This site posed the problem of covering a largely helical surface on which greasy side chains lie among charged ones. A binder had to bury the former without stranding the latter away from water or a partner. The target was an Rrf2 family transcriptional regulator from a Flavobacteriales bacterium, and the starting design was a 63-residue, three-helix minibinder.

Target sequence: MFSKTCEYAFRATVVVATASAKGGRLTLGDIAEQTAAPTAFTAKVLQDLVRAGILTSRRGPNGGFDLPPKVARTVNLRMIMEAIGDVDMDTACVMGLKECRASEPCPLHHEFIQMKNELARVLDNTYVHGLVDALNNGTTHLKR

Starting binder: DEYEEEYKFLLKEIAKKLLKRLEKYKFKSKATKEIIRKLRRFAKSDDPDSDDIQKVLARIMRN

Backbone model:
């Protein structure tokens, strides 16, 4: 289902968003270390996410990447998948970007279309802010 | 270690939400019934393998 690049993009987005919820910004090196990924690969994925408007990048000594909490309320898993260009014909069908192929019909095809459609709805309705909020519930009790 | 839990949490949320949506359907094929059984197993597991969850999701996409 998810390519290695897509899987990494989900992880990187959550890592950055978690830091942003605390008012922080992460460098490329911070993200690569936290996600256990090579710096060059991390840089490519982060550039795609910035180009799509999911992450914000700042240059300079205090620079880095962040995901404004306002944006985290509108970014879902489908948007991340699209930003990294990991959308093929089957994925495009699941995401509702294109009609599902039924040119080779069999009795079971409709059931898989139903499963694919429901998976697309899960991806469309799973937002970054909700994941961060659930994870931060254990740490927000430390605030004073 | 903490970001491994975050990724596992993401995959479990996807699987649980999908299972809930799929249970309203009456799937008849052996293939789709097997997928439902696997999703239920993930929902019951204390610490399901993230690779196993992704394999089930990939099977849905491929078929």
């Amino acid at each position: 289902m998810f390519s290695k690049t897509c899987e990494y993009a989900f992880r990187a987005t959550v890592v950055v968003a978690t830091a942003s919820a605390k008012g922080g910004r992460l460098t490329l090196g911070d993200i690569a270390e936290q996600t256990a990924a090579p710096t060059a690969f991390t840089a490519k994925v982060l550039q795609d996410l910035v180009r799509a408007g999911i992450l914000t990048s700042r240059r300079g000594p205090n620079g880095g990447f962040d995901l404004p909490p306002k944006v985290a309320r509108t970014v879902n898993l489908r948007m991340i998948m699209e930003a990294i260009g990991d959308v093929d014909m089957d994925t495009a069908c699941v995401m509702g970007l294109k009609e599902c192929r039924a040119s080779e019909p069999c009795p079971l095809h409709h059931e898989f279309i139903q499963m694919k459609n429901e998976l697309a709805r899960v991806l469309d309705n799973t937002y970054v802010h909700g994941l961060v909020d659930a994870l931060n519930n254990g740490t927000t009790h430390l605030k004073r | 270690d903490e970001y491994e839990e975050e990724y596992k949490f993401l995959l479990k949320e996807i699987a649980k939400k999908l299972l809930k949506r799929l249970e309203k359907y009456k799937f008849k094929s052996k293939a789709t019934k097997e997928i439902i059984r696997k999703l239920r197993r993930f929902a019951k597991s204390d610490d399901p393998d993230s690779d196993d969850i992704q394999k089930v999701l990939a099977r849905i996409m491929r078929n």

All structures and binding changes here were computed from predicted interfaces, and none was measured.

## Candidate 1: Y3F, F27A

Put simply, Y3F with F27A was predicted to leave binding about as tight as before. Binder residue 3 traded a hydrogen bond to the target's Gln34 backbone for a backbone hydrogen bond to target Arg11. Ala27 gave up most of the old ring's contact with target Glu111 and Met115, apparently at little net cost. The starting design remained the running best.

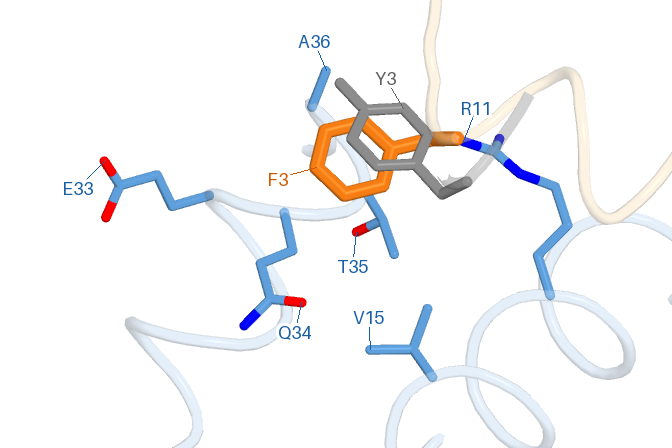
Y3F near target Arg11, Gln34 and Thr35, with the old side chain gray, the new one orange and target residues blue. Only one of the repeated predictions is pictured each time, with dashes for its possible hydrogen bonds; the description keeps to bonds found in a majority of the models.

## Candidate 2: Y25A, I60F

For the Y25A, I60F variant, the modelled interface bound far worse, and no reliable pose emerged. The binder's loop residue Tyr25 had hydrogen-bonded to target Glu118, while Ile60 in helix 3 had rested on target Met115 and Lys116. Losing the tyrosine, crowding position 60, or both could have been responsible.

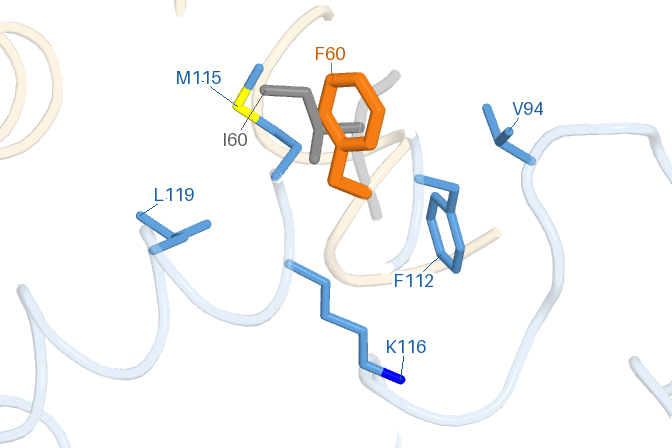
I60F beside target Phe112, Met115 and Lys116.

## Candidate 3: K28D, I35D, R59D

With K28D, I35D and R59D, the binder held the target less firmly in the model. Binder Asp28 kept its backbone hydrogen bond to target Glu111 but set one negative charge near another. In helix 2, Asp35 largely lost isoleucine's contact with target Phe112 and Met115, a greasy patch ill suited to a carboxylate. Binder position 59 had hardly participated.

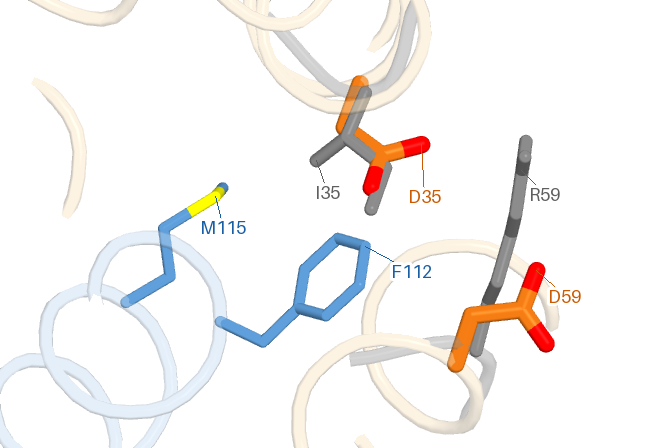
I35D and R59D with target Phe112 and Met115.

## Candidate 4: E6R, K26L

E6R with K26L was flagged for a predicted affinity loss. Binder Arg6 leaned more fully on target Leu135, and Leu26 only grazed target Glu111, as lysine had. These contacts did not explain the decline.

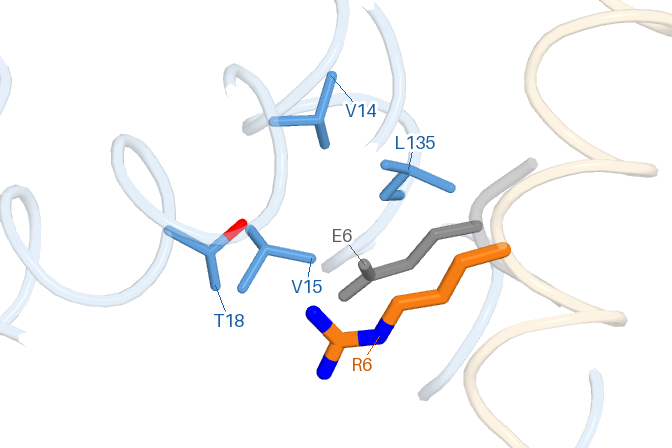
E6R near target Val14, Val15 and Leu135.

## Candidate 5: K26P, I35V, Q54E

The K26P, I35V, Q54E variant was expected to bind more weakly than the running best. The binder's shorter Val35 kept target Met115 but no longer reached Phe112, and its Glu54 brought a like charge close to target Glu7. Binder Pro26 made no lasting contact, and neighboring Phe27 lost its packing. Any of these could have contributed.

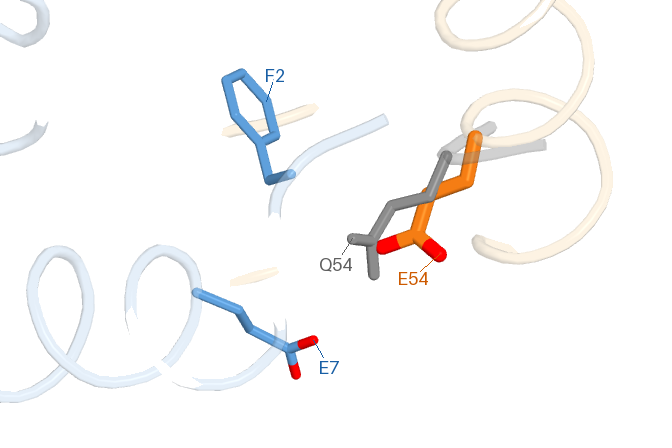
Q54E beside target Phe2 and Glu7.

## Candidate 6: Y7M, I14L, Y25W

Put simply, Y7M, I14L and Y25W loosened predicted binding. Yet each reached more of the target: binder Met7 added Arg11, Leu14 added Leu123 and Thr126, and Trp25 added Glu111 and Met115. Elsewhere, binder Leu10 left target Leu77, and binder Lys24 lost its salt bridge to target Glu118. Touching more residues did not appear to mean fitting them better.

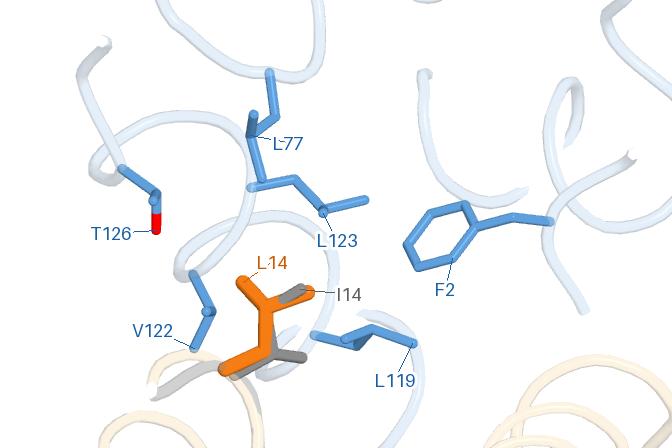
I14L among target Phe2, Leu77, Leu123 and Thr126.

## Candidate 7: Y7F, L10I

For the Y7F, L10I variant, the interface was computed to bind better. In binder helix 1, Tyr7 had packed only against target Glu7, whereas Phe7 also met target Phe2, Phe10 and Arg11. Shedding the hydroxyl may have let the ring settle into these partly aromatic surroundings. Binder Ile10 kept target Phe10 and Leu131 but let go of Leu77. The two mutations could not be credited separately, and both entered the new running best.

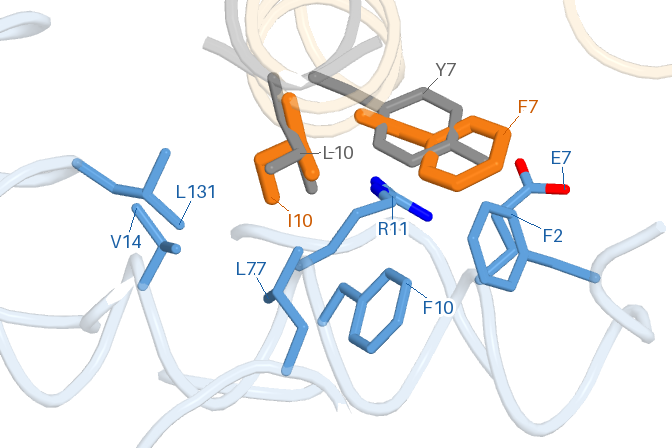
Y7F and L10I with target Phe2, Glu7, Phe10, Arg11 and Leu131.

## Candidate 8: Y3P, K26P, A31L

With Y3P, K26P and A31L, the binder's predicted hold on the target weakened. Binder Pro3 retained the backbone hydrogen bond to target Arg11 but lost tyrosine's packing on Arg11, Thr35 and Ala36. Binder Leu31 added target Met115 to its Phe112 contact, while Pro26 stayed off the target. The prolines may have strained the backbone, though the larger leucine could not be excluded.

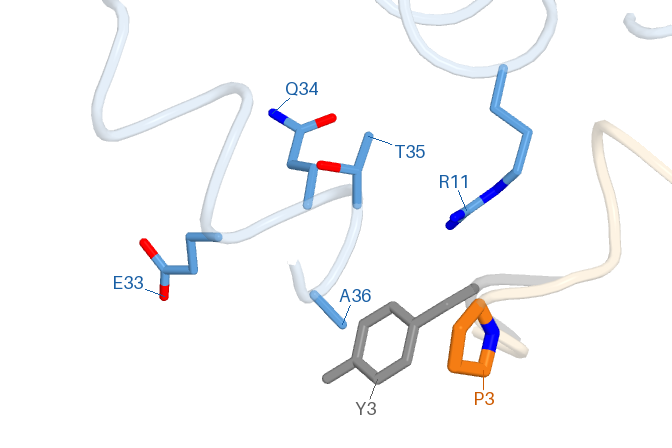
Y3P near target Arg11, Thr35 and Ala36.

## Candidate 9: E4D, E5R, F9V

E4D, E5R and F9V together were flagged for a predicted affinity gain. Binder Asp4 only brushed target Arg11, and Arg5 made no stable contact. The smaller Val9 kept target Ala134 and Leu135 while giving up Leu131. Nearby, binder Glu6 gained a salt bridge to target Arg11, and binder Ile10 reached target Val14, so helix 1 may have seated more snugly. All three mutations were carried into the running best.

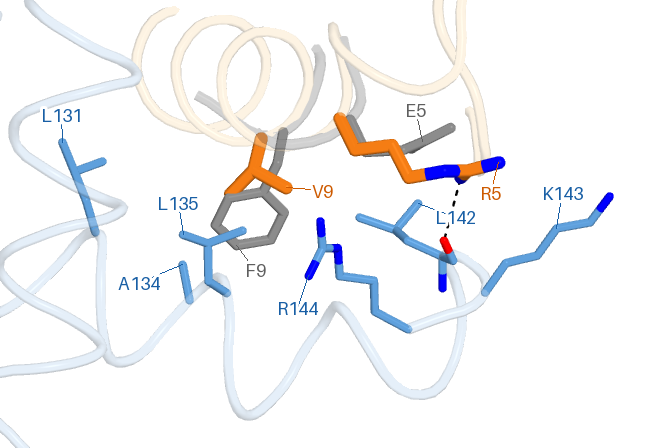
F9V and E5R with target Leu131, Ala134 and Leu135.

## Candidate 10: T32A, K44E

The T32A, K44E variant was expected to bind on par with the running best, which was kept. Binder Ala32 still touched target Glu111 but lost threonine's hydrogen bond to it, along with packing on target Phe112 and Met115. Those contacts seemed dispensable here. The charge reversal at binder position 44 lay outside the interface.

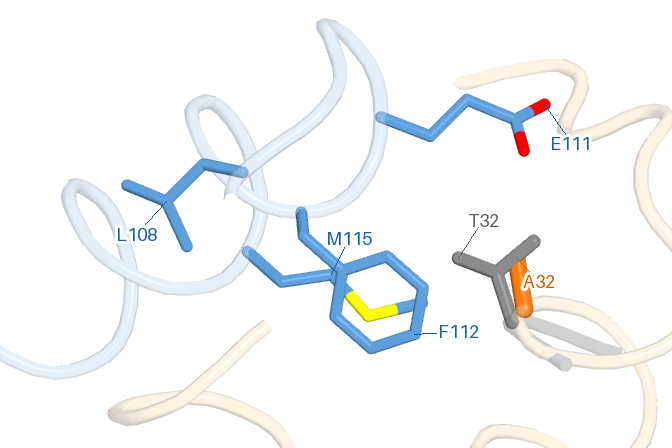
T32A beside target Glu111, Phe112 and Met115.

## Candidate 11: E2Y, Y3G, K17Q

Put simply, E2Y, Y3G and K17Q left predicted binding much as it was, and were not adopted. Binder Gly3 preserved the backbone hydrogen bond to target Arg11, which needed no side chain. Binder Tyr2 skimmed target Gln34, and Gln17 kept target Val122 but lost Thr126. The binder's Glu6 salt bridge disappeared while its Lys24 bridge returned, perhaps an even trade.

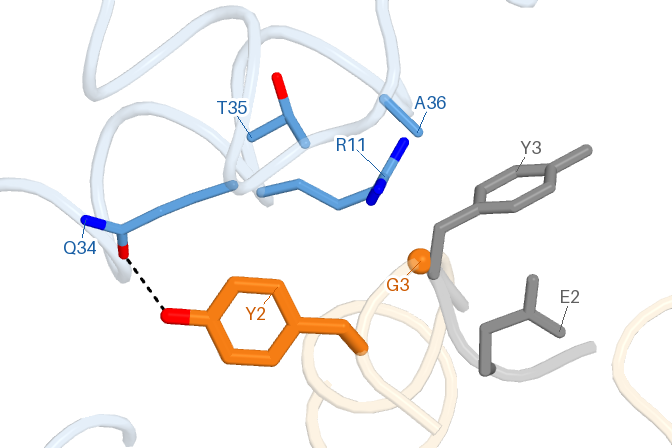
Y3G and E2Y near target Arg11, Gln34 and Ala36.

## Candidate 12: I14N, R21Q, Y25M

For the I14N, R21Q, Y25M variant, predicted binding was much worse, with no dependable pose. Binder Ile14 had nestled against target Phe2, Leu77 and Val122, where a polar amide would be poorly satisfied. The other mutations removed two partners of target Glu118: the binder's Arg21 salt bridge and Tyr25 hydrogen bond. Both kinds of loss plausibly mattered.

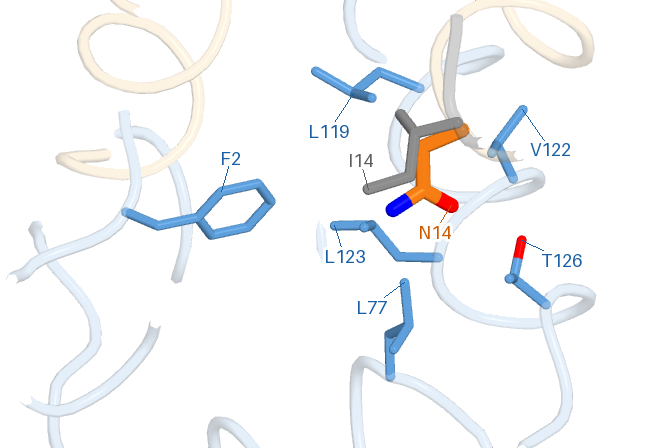
I14N, laid onto the earlier design's pose, among target Phe2, Leu77 and Val122.

## Candidate 13: Y3V, I14R

With Y3V and I14R, the binder was predicted to hold the target far less firmly and could not be placed with confidence. Binder position 3 had already accommodated phenylalanine and glycine, so suspicion fell on Arg14. It would have pushed a long, charged side chain into the target's hydrophobic Phe2, Leu77 and Val122 cluster.

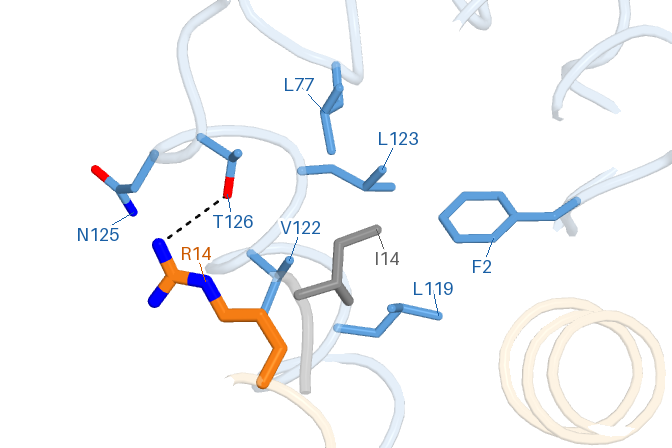
I14R with target Phe2, Leu77 and Val122.

## Candidate 14: Y3K, E13M, R62V

Y3K, E13M and R62V were flagged as roughly neutral for predicted affinity, so the running best stood. Binder Lys3 lost tyrosine's packing but kept the backbone bond to target Arg11. Binder Met13 stayed on target Leu131 and exchanged Ala134 for Thr126, while Val62 dropped a marginal contact with target Asp90. The extra hydrophobicity brought no evident benefit.

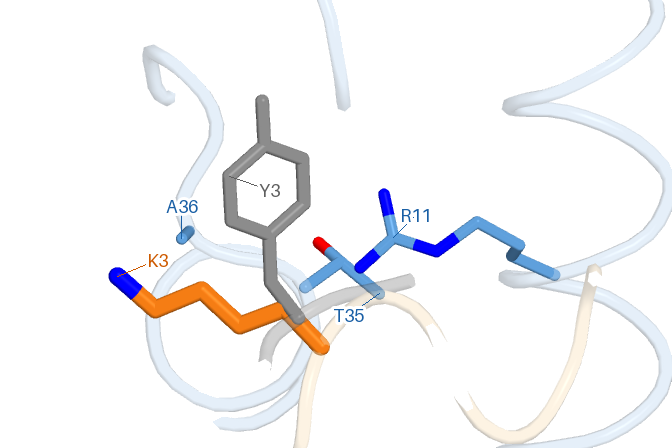
Y3K near target Arg11, Thr35 and Ala36.

## Candidate 15: I36V, R62T

The I36V, R62T variant was expected to bind about as well as the running best and did not replace it. One carbon shorter, binder Val36 only just reached target Met115, and binder Thr62 made no persistent contact. Several other binder residues covered that methionine, which may have cushioned the loss.

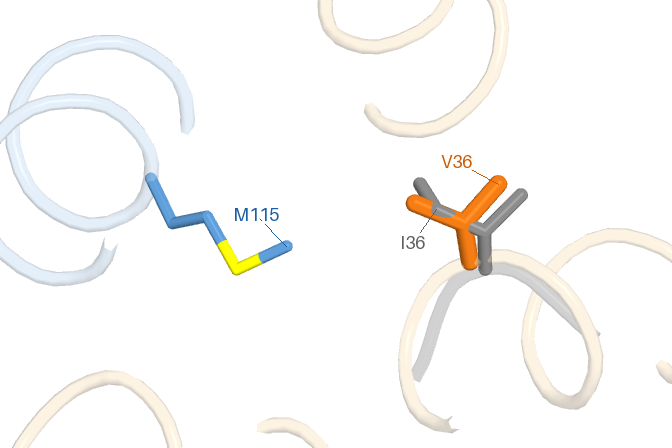
I36V beside target Met115.

## Candidate 16: I35L, I60Y, R62A

Put simply, I35L, I60Y and R62A made the modelled binder stick far less tightly. Binder Leu35 lost target Phe112 and most of its Met115 contact, while the bulky Tyr60 lay on those two residues and left target Lys116. Distant helix 1 contacts also vanished, including the salt bridge to target Arg11, suggesting a shifted pose. Binder position 62 had tolerated other mutations, making Ala62 the least likely cause.

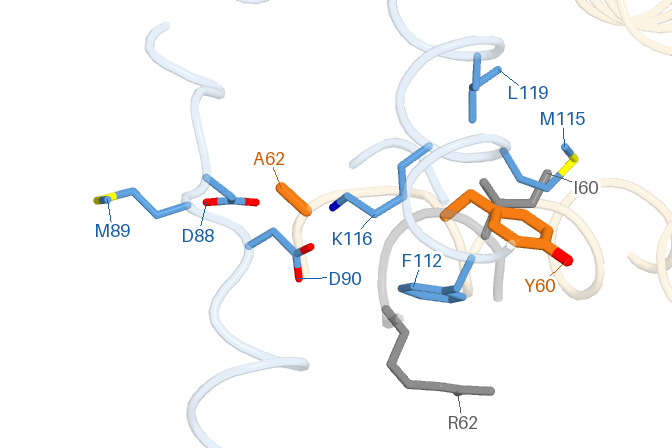
I60Y and R62A with target Asp90, Phe112, Met115 and Lys116.

## The final design and the target's preferences

The best design overall was candidate 9, which carried E4D, E5R, Y7F, F9V and L10I. Its interface was predicted with confidence, and its computed binding surpassed that of the starting design.

Final binder: DEYDREFKVILKEIAKKLLKRLEKYKFKSKATKEIIRKLRRFAKSDDPDSDDIQKVLARIMRN

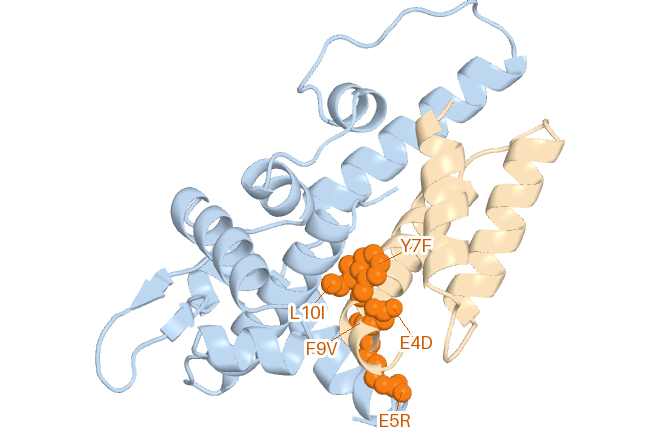
The final complex, with the target pale blue, the binder pale orange and side chains that differ from the start as orange spheres.

The predictions favored a hydrophobic face on binder helix 1: Phe7 against target Phe2, Glu7 and Arg11, compact Val9 and Ile10 toward the target's Leu131 to Leu135 stretch, and Ile14 against target Phe2, Leu77 and Val122. Binder Leu18, Leu22, Leu57 and Met61 extended this greasy contact but were never varied. The favored designs also kept binder Arg21 and Tyr25 as polar partners for target Glu118, and isoleucines at 35 and 60 around target Met115. Binder positions 3, 32, 36 and 62 were more forgiving.

Because mutations always came in groups, the cautions remained inferences. The predictions argued against polar or charged residues at binder position 14, aromatic bulk at 60, replacing Tyr25 or Ile35, proline at 26, and new acids beside target Glu7 or Glu111.